Designing an antibody Fv against an Anoxybacillus sulfur transfer protein

The target is a sulfur transfer protein involved in thiamine biosynthesis, from Anoxybacillus. Its site combines a largely hydrophobic strand surface, edged with glutamates, with nearby loops and a glycine-rich C-terminal tail.

Target sequence: MRCIINGEMIDLPAHIRTVAQLLHHFHIHEKIAIVEINMEIIPKAHYGHKQIADGDRIEIVHFVGGG

Starting Fv: VH: QVQLKESGPGLVAPSQSLSITCTVSGFSGTIRWMNWIRQPPGKGLEWLGMIVTAGITFYNSALKSRLSITKDNSKSQVFLKMNSLQTDDTARYYCARTKALVTGIYYLDYWGQGTLVTVSA VL: DIQMTQTTSSLSASLGDRVTISCRASHDIRYHVNWYQQKPDGTLKLLIYYADRLQSGVPSRFSGSGSGTDYSLTISNLEQEDVATYFCQQSYTARFTFGGGTKLEIK

Here is the predicted structure of the unmutated complex.
């Protein structure tokens, strides 16, 4: 599956299907991240079941030292 | 090649509001991450805030009650509004784009030339 | 918020010199520091990001180093075009902050 993540084309492993799995793949803790898919902010409560589709435009906003 | 250009009022009276526009050219698509930075004459740079792709904003904590950053993707424009101007708000105002890597590395890779705003009675 | 301190506000050096500009953060920022050059006409350009990564198109005589709270920009083999003010900036937290700047002059 290929997505645009933070403006870059990224090929994702086949097991990455949800927002939570995507964040884990990048070693990002769910509690510090804001995720936008196709200009829509995804509520943190939905990260475990929100599906990622081929061609999605994803923005991950996380600051290591907090926001 | 990406270019950023600020346009603003030049001269503003105290207690009024400032509106500055940053126009993006040489880029196709949605404006992602844009910052506003100011520099008073003879002084350093002060970050004012930024807007991210879906419209999430972060502001300088000391100024947040006076600031609003918005955008219009159809015009390739980002807007700064600052209320209740005082003479110490006199500065050159810059817009700058954030390159935002998924790893959490962020840096300002393109800068506008800046526009001078003078706050004077 | 994280304070960024450049204790040297101005410095003077000769053509061909090697200079080092220091920047200290109030907190450990784990390499999340960038360096910018401001020419006398006010134009700004990125030099170094993530402590030591050279931006494309920037001469290799510029380099960055440091860790924790202490970071440096080094300019080797100074050229006349290096007359500028240099700023560090942290992006460790969502509220970016700049150092006060170091003005470099060539005698």
């Amino acid at each position: 599956m290929r997505c645009i993540i933070n403006g870059e084309m990224i090929d994702l492993p086949a097991h990455i299907r949800t927002v939570a799995q995507l964040l884990h793949h990048f070693h990002i803790h769910e509690k510090i991240a804001i995720v936008e898919i196709n200009m829509e902010i995804i509520p943190k409560a939905h990260y475990g079941h929100k599906q990622i589709a081929d061609g999605d435009r994803i923005e991950i906003v996380h600051f290591v030292g907090g926001g | 090649q990406v270019q950023l250009k600020e346009s603003g009022p030049g001269l503003v009276a105290p207690s009024q509001s400032l509106s500055i526009t940053c126009t993006v050219s040489g880029f196709s698509g949605t404006i992602r991450w844009m910052n506003w930075i100011r520099q008073p004459p003879g002084k350093g740079l002060e970050w004012l805030g930024m807007i991210v792709t879906a419209g999430i904003t972060f502001y300088n904590s000391a100024l947040k009650s006076r600031l609003s950053i918005t955008k219009d993707n159809s015009k390739s424009q980002v807007f700064l509004k600052m209320n209740s101007l005082q003479t110490d708000d006199t500065a050159r105002y810059y817009c700058a784009r954030t390159k935002a890597l998924v790893t959490g590395i962020y840096y300002l890779d393109y800068w506008g030339q800046g526009t001078l705003v003078t706050v004077s009675a | 918020d994280i304070q960024m301190t450049q204790t040297t506000s101005s410095l003077s050096a000769s053509l061909g010199d090697r200079v080092t500009i220091s920047c200290r953060a109030s907190h450990d920022i784990r390499y999340h520091v960038n360096w910018y050059q401001q020419k006398p006409d006010g134009t700004l350009k990125l030099l170094i990001y993530y402590a030591d990564r050279l931006q494309s198109g920037v001469p290799s005589r510029f380099s960055g180093s440091g860790s924790g709270t202490d970071y440096s920009l080094t300019i080797s083999n100074l050229e006349q075009e290096d007359v500028a003010t240099y700023f560090c900036q942290q992006s460790y937290t969502a509220r970016f902050t700049f150092g006060g700047g170091t003005k470099l002059e060539i005698k």

Binder residues carry H: or L: for the heavy or light chain, and target residues have no prefix. Numbering is sequential along each chain. All structures and binding effects here come from prediction, not laboratory measurement. Each candidate is built on and compared with the reference, the best design so far.

1. H:T30A in CDR-H1 and L:Y92F in CDR-L3 leave the modelled interaction about the same. The alanine picks up M39. L:F92 keeps the tyrosine's packing on V64 and G65 and its backbone hydrogen bond to G65, so the hydroxyl seems dispensable. Neither change is kept.

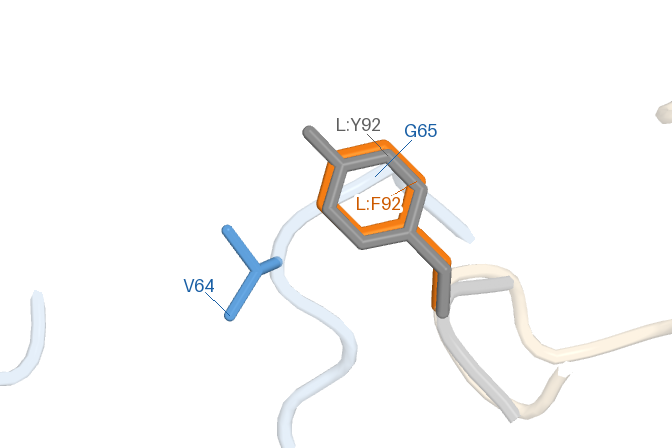
L:Y92F beside V64 and G65, with the old side chain gray, the new one orange and target residues blue. Dashes in these pictures mark polar contacts in a single prediction; the discussion ignores those that don't recur across predictions.

2. With H:T53S in CDR-H2 and H:A100S in CDR-H3, the modelled interaction holds level. H:S53 still lies against E59 and adds a hydrogen bond to E36, while position 100 trades a backbone bond to N6 for a bond to E59. Small hydroxyls suit these carboxylates, but bring no net gain, and the reference stays.

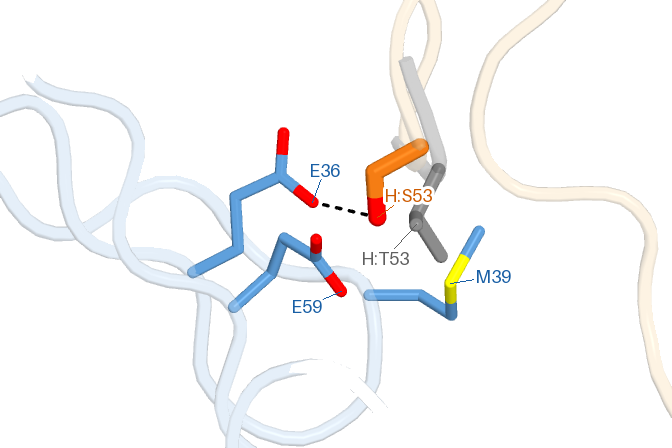
H:T53S with E36, M39 and E59.

3. H:F58Y in CDR-H2 with H:L101R in CDR-H3 makes little difference to the modelled interaction. The ring keeps F63 but exchanges V61 for G67. The arginine forms a salt bridge with E8, where leucine only grazed N6. Exposed salt bridges often repay little more than their desolvation cost, which may apply here. Both are dropped.

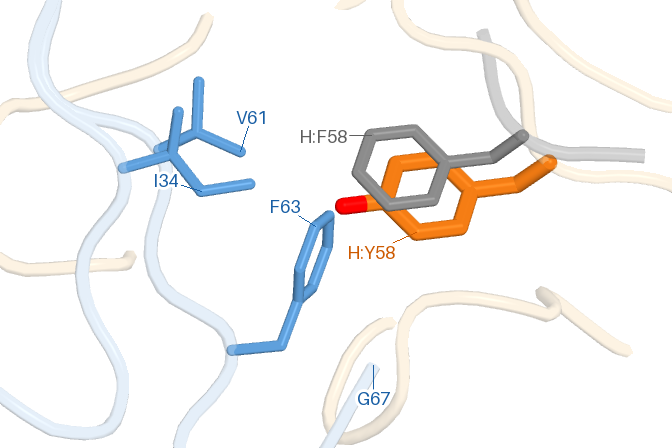
H:F58Y with I34, V61, F63 and G67.

4. Combining H:V102I in CDR-H3 with L:R30E in CDR-L1 makes the modelled interaction stronger. Valine packed only against F26; isoleucine also reaches I5, N6 and I10, preserving the backbone bond to H62. L:30 merely brushes V64 with either charge. Better filling of a hydrophobic patch is the likelier explanation, though the changes are not tested apart. This becomes the reference.

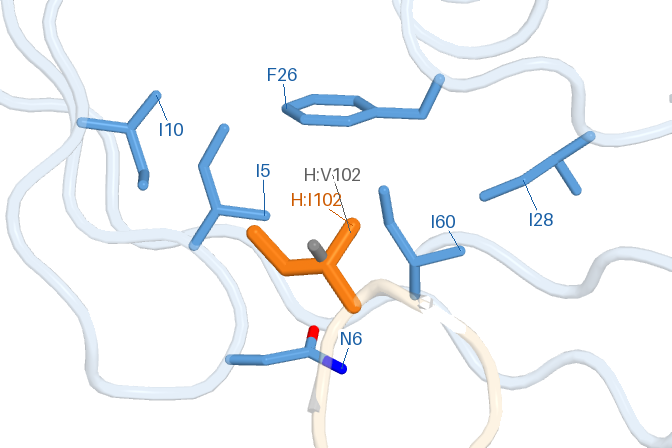
H:V102I among I5, N6, I10, F26, I28 and I60.

5. H:T103V in CDR-H3, paired with L:Y92F, leaves the modelled interaction essentially unchanged. Threonine and valine both sit at the fringe of H62, and L:F92 again reproduces the tyrosine's contacts. Neither hydroxyl appears to matter much, and the reference stands.

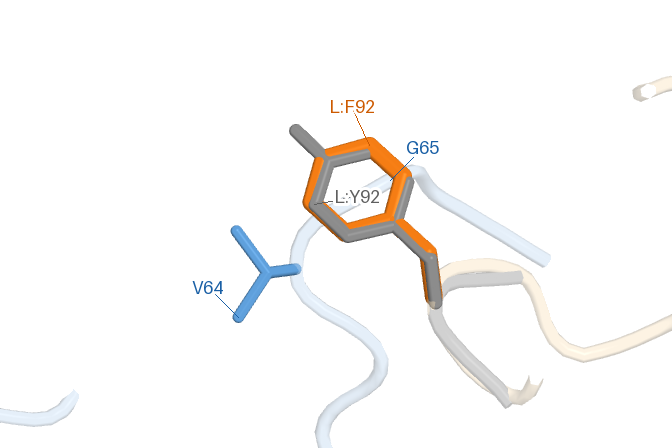
L:Y92F next to V64 and G65.

6. After H:Y106W in CDR-H3 and L:R95K in CDR-L3, the modelled interaction is much weaker. Tryptophan retains the packing on H62 and F63 and the bond to the H62 backbone, and adds V61. Lysine loses the arginine's hydrogen bond to the G67 backbone, and CDR-H2 gives up some packing on E36 and M39. The larger ring may shift the fit, but the contacts do not clearly explain so large a drop. The pair is discarded.

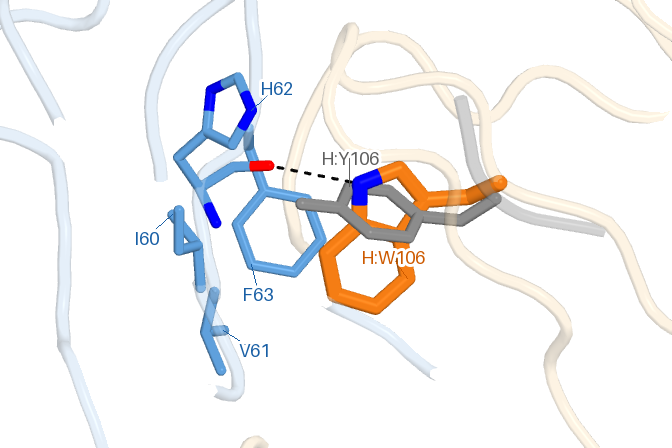
H:Y106W with I60, V61, H62 and F63.

7. H:R32I in CDR-H1 and L:F96I in CDR-L3 weaken the modelled interaction sharply. The arginine formed a salt bridge with E59 and a hydrogen bond to the N6 backbone, neither of which an isoleucine side chain can supply. L:I96 no longer reaches F63 as the aromatic ring did. Either loss could be costly, and both original residues stay.

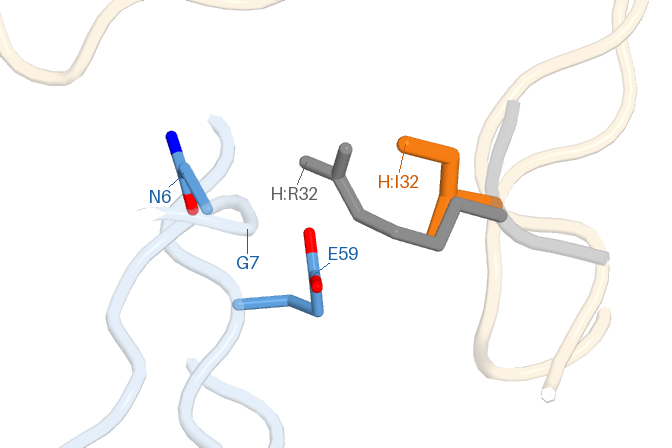
H:R32I near N6, G7 and E59.

8. The modelled interaction gets far weaker with H:T53K and H:A54K, both in CDR-H2. H:K53 makes a salt bridge with E36 but abandons the threonine's hydrogen bond to E59. H:K54 only skims I41, losing the alanine's backbone bond to E36 and its packing on E36 and M39. Despite the complementary charge, long side chains probably keep this loop from sitting close. Neither is retained.

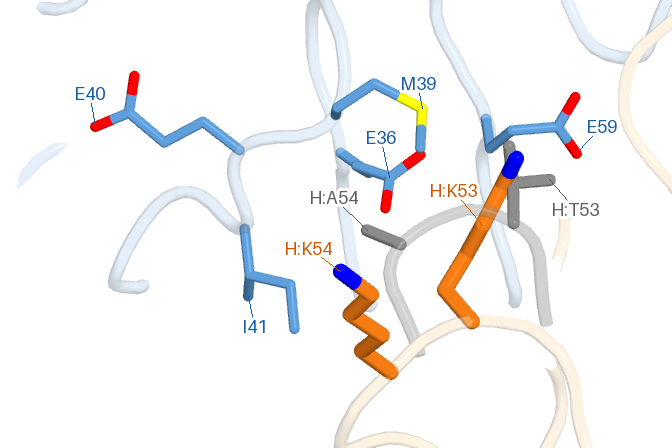
H:T53K and H:A54K with E36, M39, E40, I41 and E59.

9. H:A100Q and H:I102M, both in CDR-H3, also give a much weaker modelled interaction. Glutamine rests on N6 without the alanine's backbone bond. Methionine holds I5, F26 and the bond to H62, but lets go of N6 and I10. A flexible, unbranched chain may fill this patch less well, although the glutamine could share the blame. The reference is unchanged.

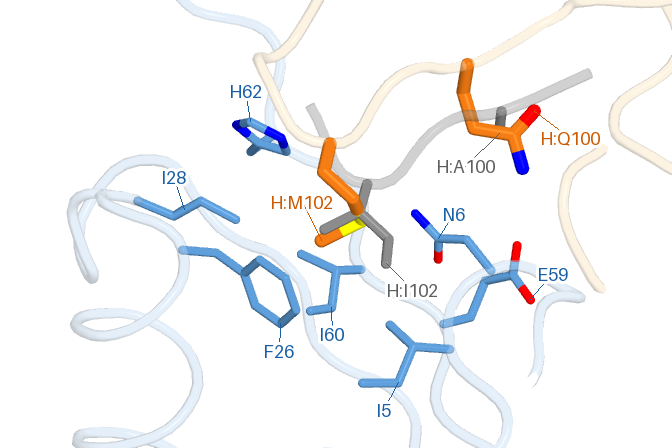
H:I102M and H:A100Q with I5, N6, F26, E59 and H62.

10. With H:F58Q in CDR-H2 and L:T93I in CDR-L3, the modelled interaction weakens greatly. Phenylalanine covered V61 and F63, whereas glutamine scarcely meets even G67. L:I93 extends the threonine's contact with G65 to G66. Taking a ring off hydrophobic surface looks the more damaging change, and the pair is set aside.

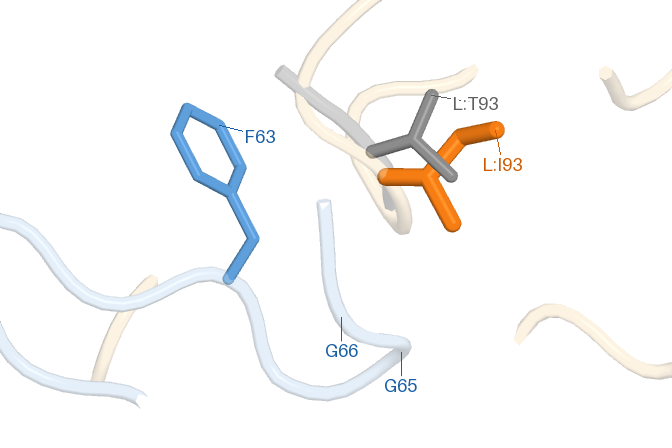
L:T93I beside F63, G65 and G66.

11. L:Y92K and L:A94I in CDR-L3 make the modelled interaction weaker. Lysine still touches G65 but loses V64 and the backbone bond to G65. Isoleucine keeps F63 but loses G67 and the backbone bond to G66. The glycine tail offers only main chain, so it probably needs a close approach that these side chains disturb. Neither carries forward.

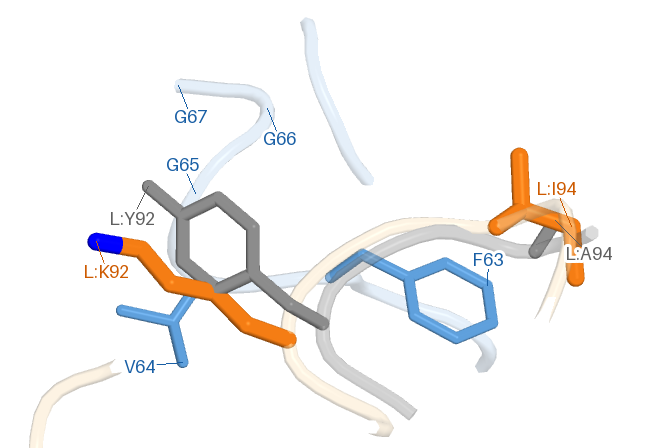
L:Y92K and L:A94I along F63, V64, G65, G66 and G67.

12. The modelled interaction gets stronger with H:I56T in CDR-H2 and H:L108F in CDR-H3. Isoleucine packed against I34, E36 and I41. Threonine keeps I34 and hydrogen bonds to E36 through both side chain and backbone, while H:V52 gains E59 and H:A54 gains E40. Giving the carboxylate a polar partner plausibly seats the loop better. H:108 has no steady target contact before or after, though an indirect effect is possible. Both changes enter the reference.

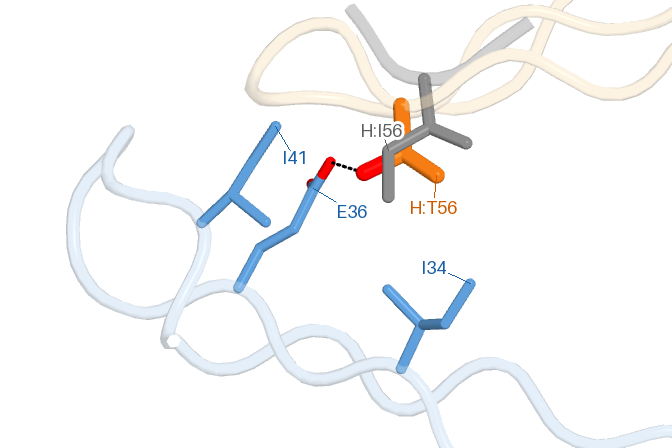
H:I56T with I34, E36 and I41.

13. H:G55S in CDR-H2, together with L:Y92F, weakens the modelled interaction. Serine packs against I41, which glycine hardly reached, while H:R32 loses N6 and H:T30 loses M39. L:F92 preserves the tyrosine's contacts and was tolerated in earlier pairs, so suspicion falls on the serine. The reference stays.

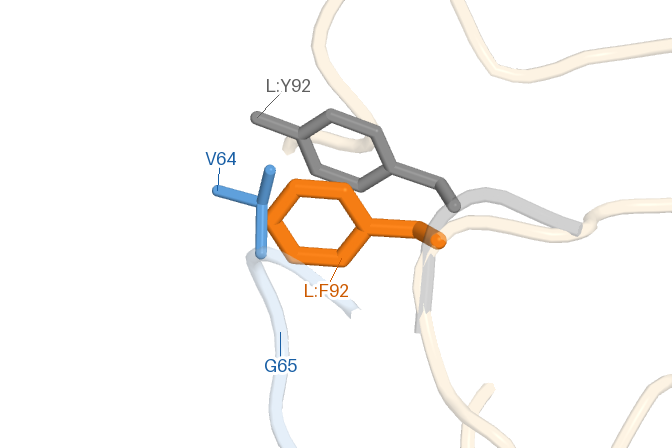
L:Y92F against V64 and G65.

14. Pairing H:T30F in CDR-H1 with H:G55S gives a weaker modelled interaction. Phenylalanine touches M39 as threonine did, and the serine, like the glycine, only grazes E36 and I41. H:T53 switches its hydrogen bond from E59 to E36. Direct contacts explain little, but both serine candidates suggest that this turn prefers glycine's backbone freedom. Both changes are dropped.

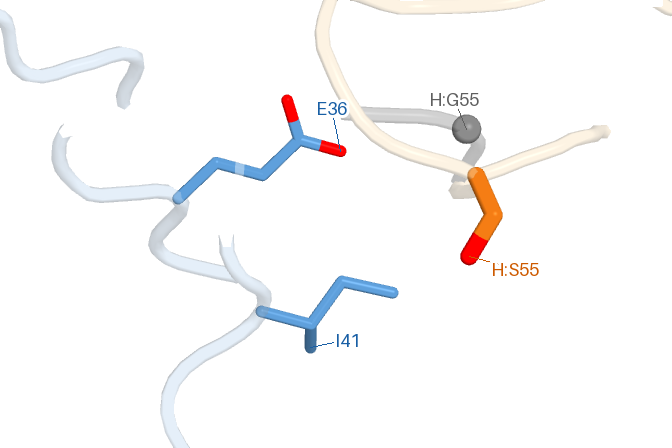
H:G55S near E36 and I41.

15. H:A100S in CDR-H3 and L:T93V in CDR-L3 leave the modelled interaction roughly where it was. In this reference H:A100 only brushes N6, and serine adds just a slight touch on E59. Valine, shaped like threonine, packs on G65 in the same way. These conservative changes seem tolerated but are not adopted.

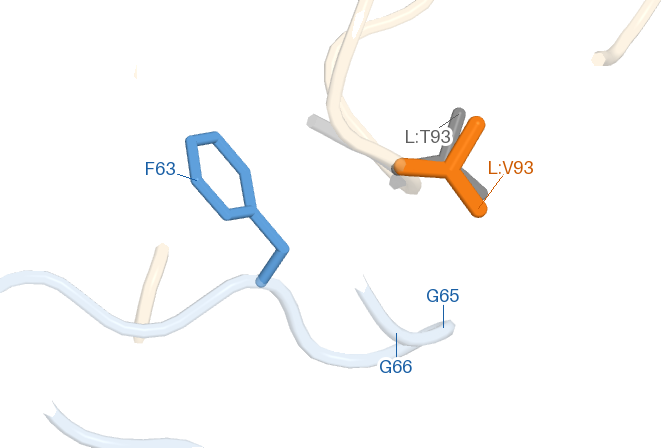
L:T93V with F63, G65 and G66.

16. With H:A54G in CDR-H2 and H:A100R in CDR-H3, the modelled interaction gets weaker. Glycine keeps the backbone bond to E36, but the methyl's packing on E36, M39 and E40 disappears. H:R100 reaches N6 and forms a salt bridge with E59, while H:R32 loses N6, so the arginines may compete for one site. The alanines remain.

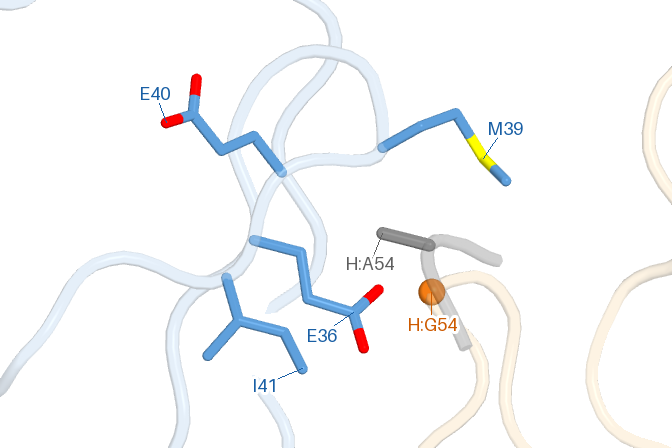
H:A54G with E36, M39, E40 and I41.

17. H:T56V in CDR-H2 with H:A100Y in CDR-H3 leaves the modelled interaction far weaker. Valine touches I41 but loses I34 and the threonine's hydrogen bonds to E36. Tyrosine packs on N6 and E59 and bonds to E59, while H:W33 loses its own bond there. A missing hydroxyl at 56 and crowding at 100 could both contribute. Neither is kept.

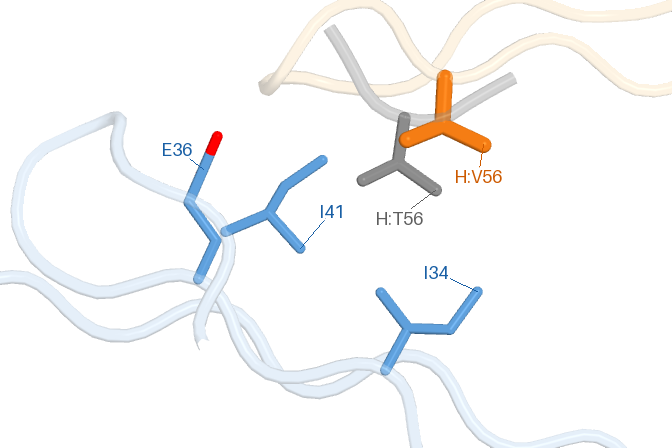
H:T56V with I34, E36 and I41.

The best design is candidate 12, carrying H:I56T, H:V102I, H:L108F and L:R30E. Its modelled interaction is far stronger than that of the start, and its interface is predicted with confidence.

Final Fv: VH: QVQLKESGPGLVAPSQSLSITCTVSGFSGTIRWMNWIRQPPGKGLEWLGMIVTAGTTFYNSALKSRLSITKDNSKSQVFLKMNSLQTDDTARYYCARTKALITGIYYFDYWGQGTLVTVSA VL: DIQMTQTTSSLSASLGDRVTISCRASHDIEYHVNWYQQKPDGTLKLLIYYADRLQSGVPSRFSGSGSGTDYSLTISNLEQEDVATYFCQQSYTARFTFGGGTKLEIK

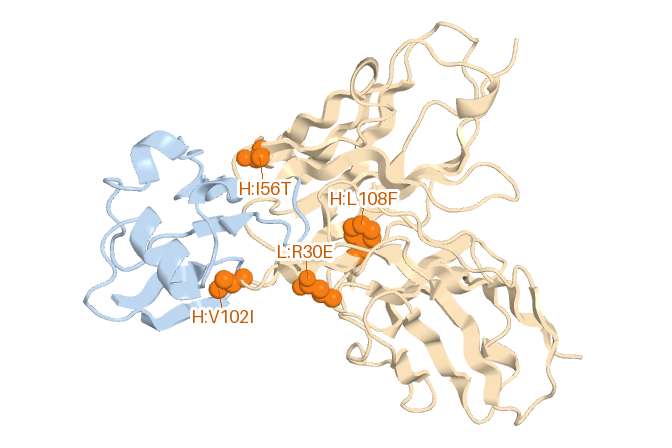
The final complex, with the target pale blue, the binder pale orange and side chains that differ from the start as orange spheres.

What does this target want? Although the changes all came in pairs, the predictions favor a consistent pattern. The hydrophobic surfaces take a branched aliphatic residue at H:102, against I5, I10 and F26, and aromatic rings at H:58, H:106 and L:96 around F63. E59 is served by H:R32, H:W33 and H:T53. E36 suits a compact CDR-H2, with a small hydroxyl residue at H:53, alanine at H:54, glycine at H:55 and threonine at H:56. The tail is held by backbone bonds from CDR-L3, with a ring at L:92 and a small side chain at L:94.

The predictions argue against long side chains at the tip of CDR-H2, anything much larger than serine at H:100, stripping the rings from F63 and, less certainly, enlarging H:Y106. No candidate that adds a salt bridge improves the modelled interaction, so close fit and well-placed hydrogen bonds look more valuable here than extra positive charge.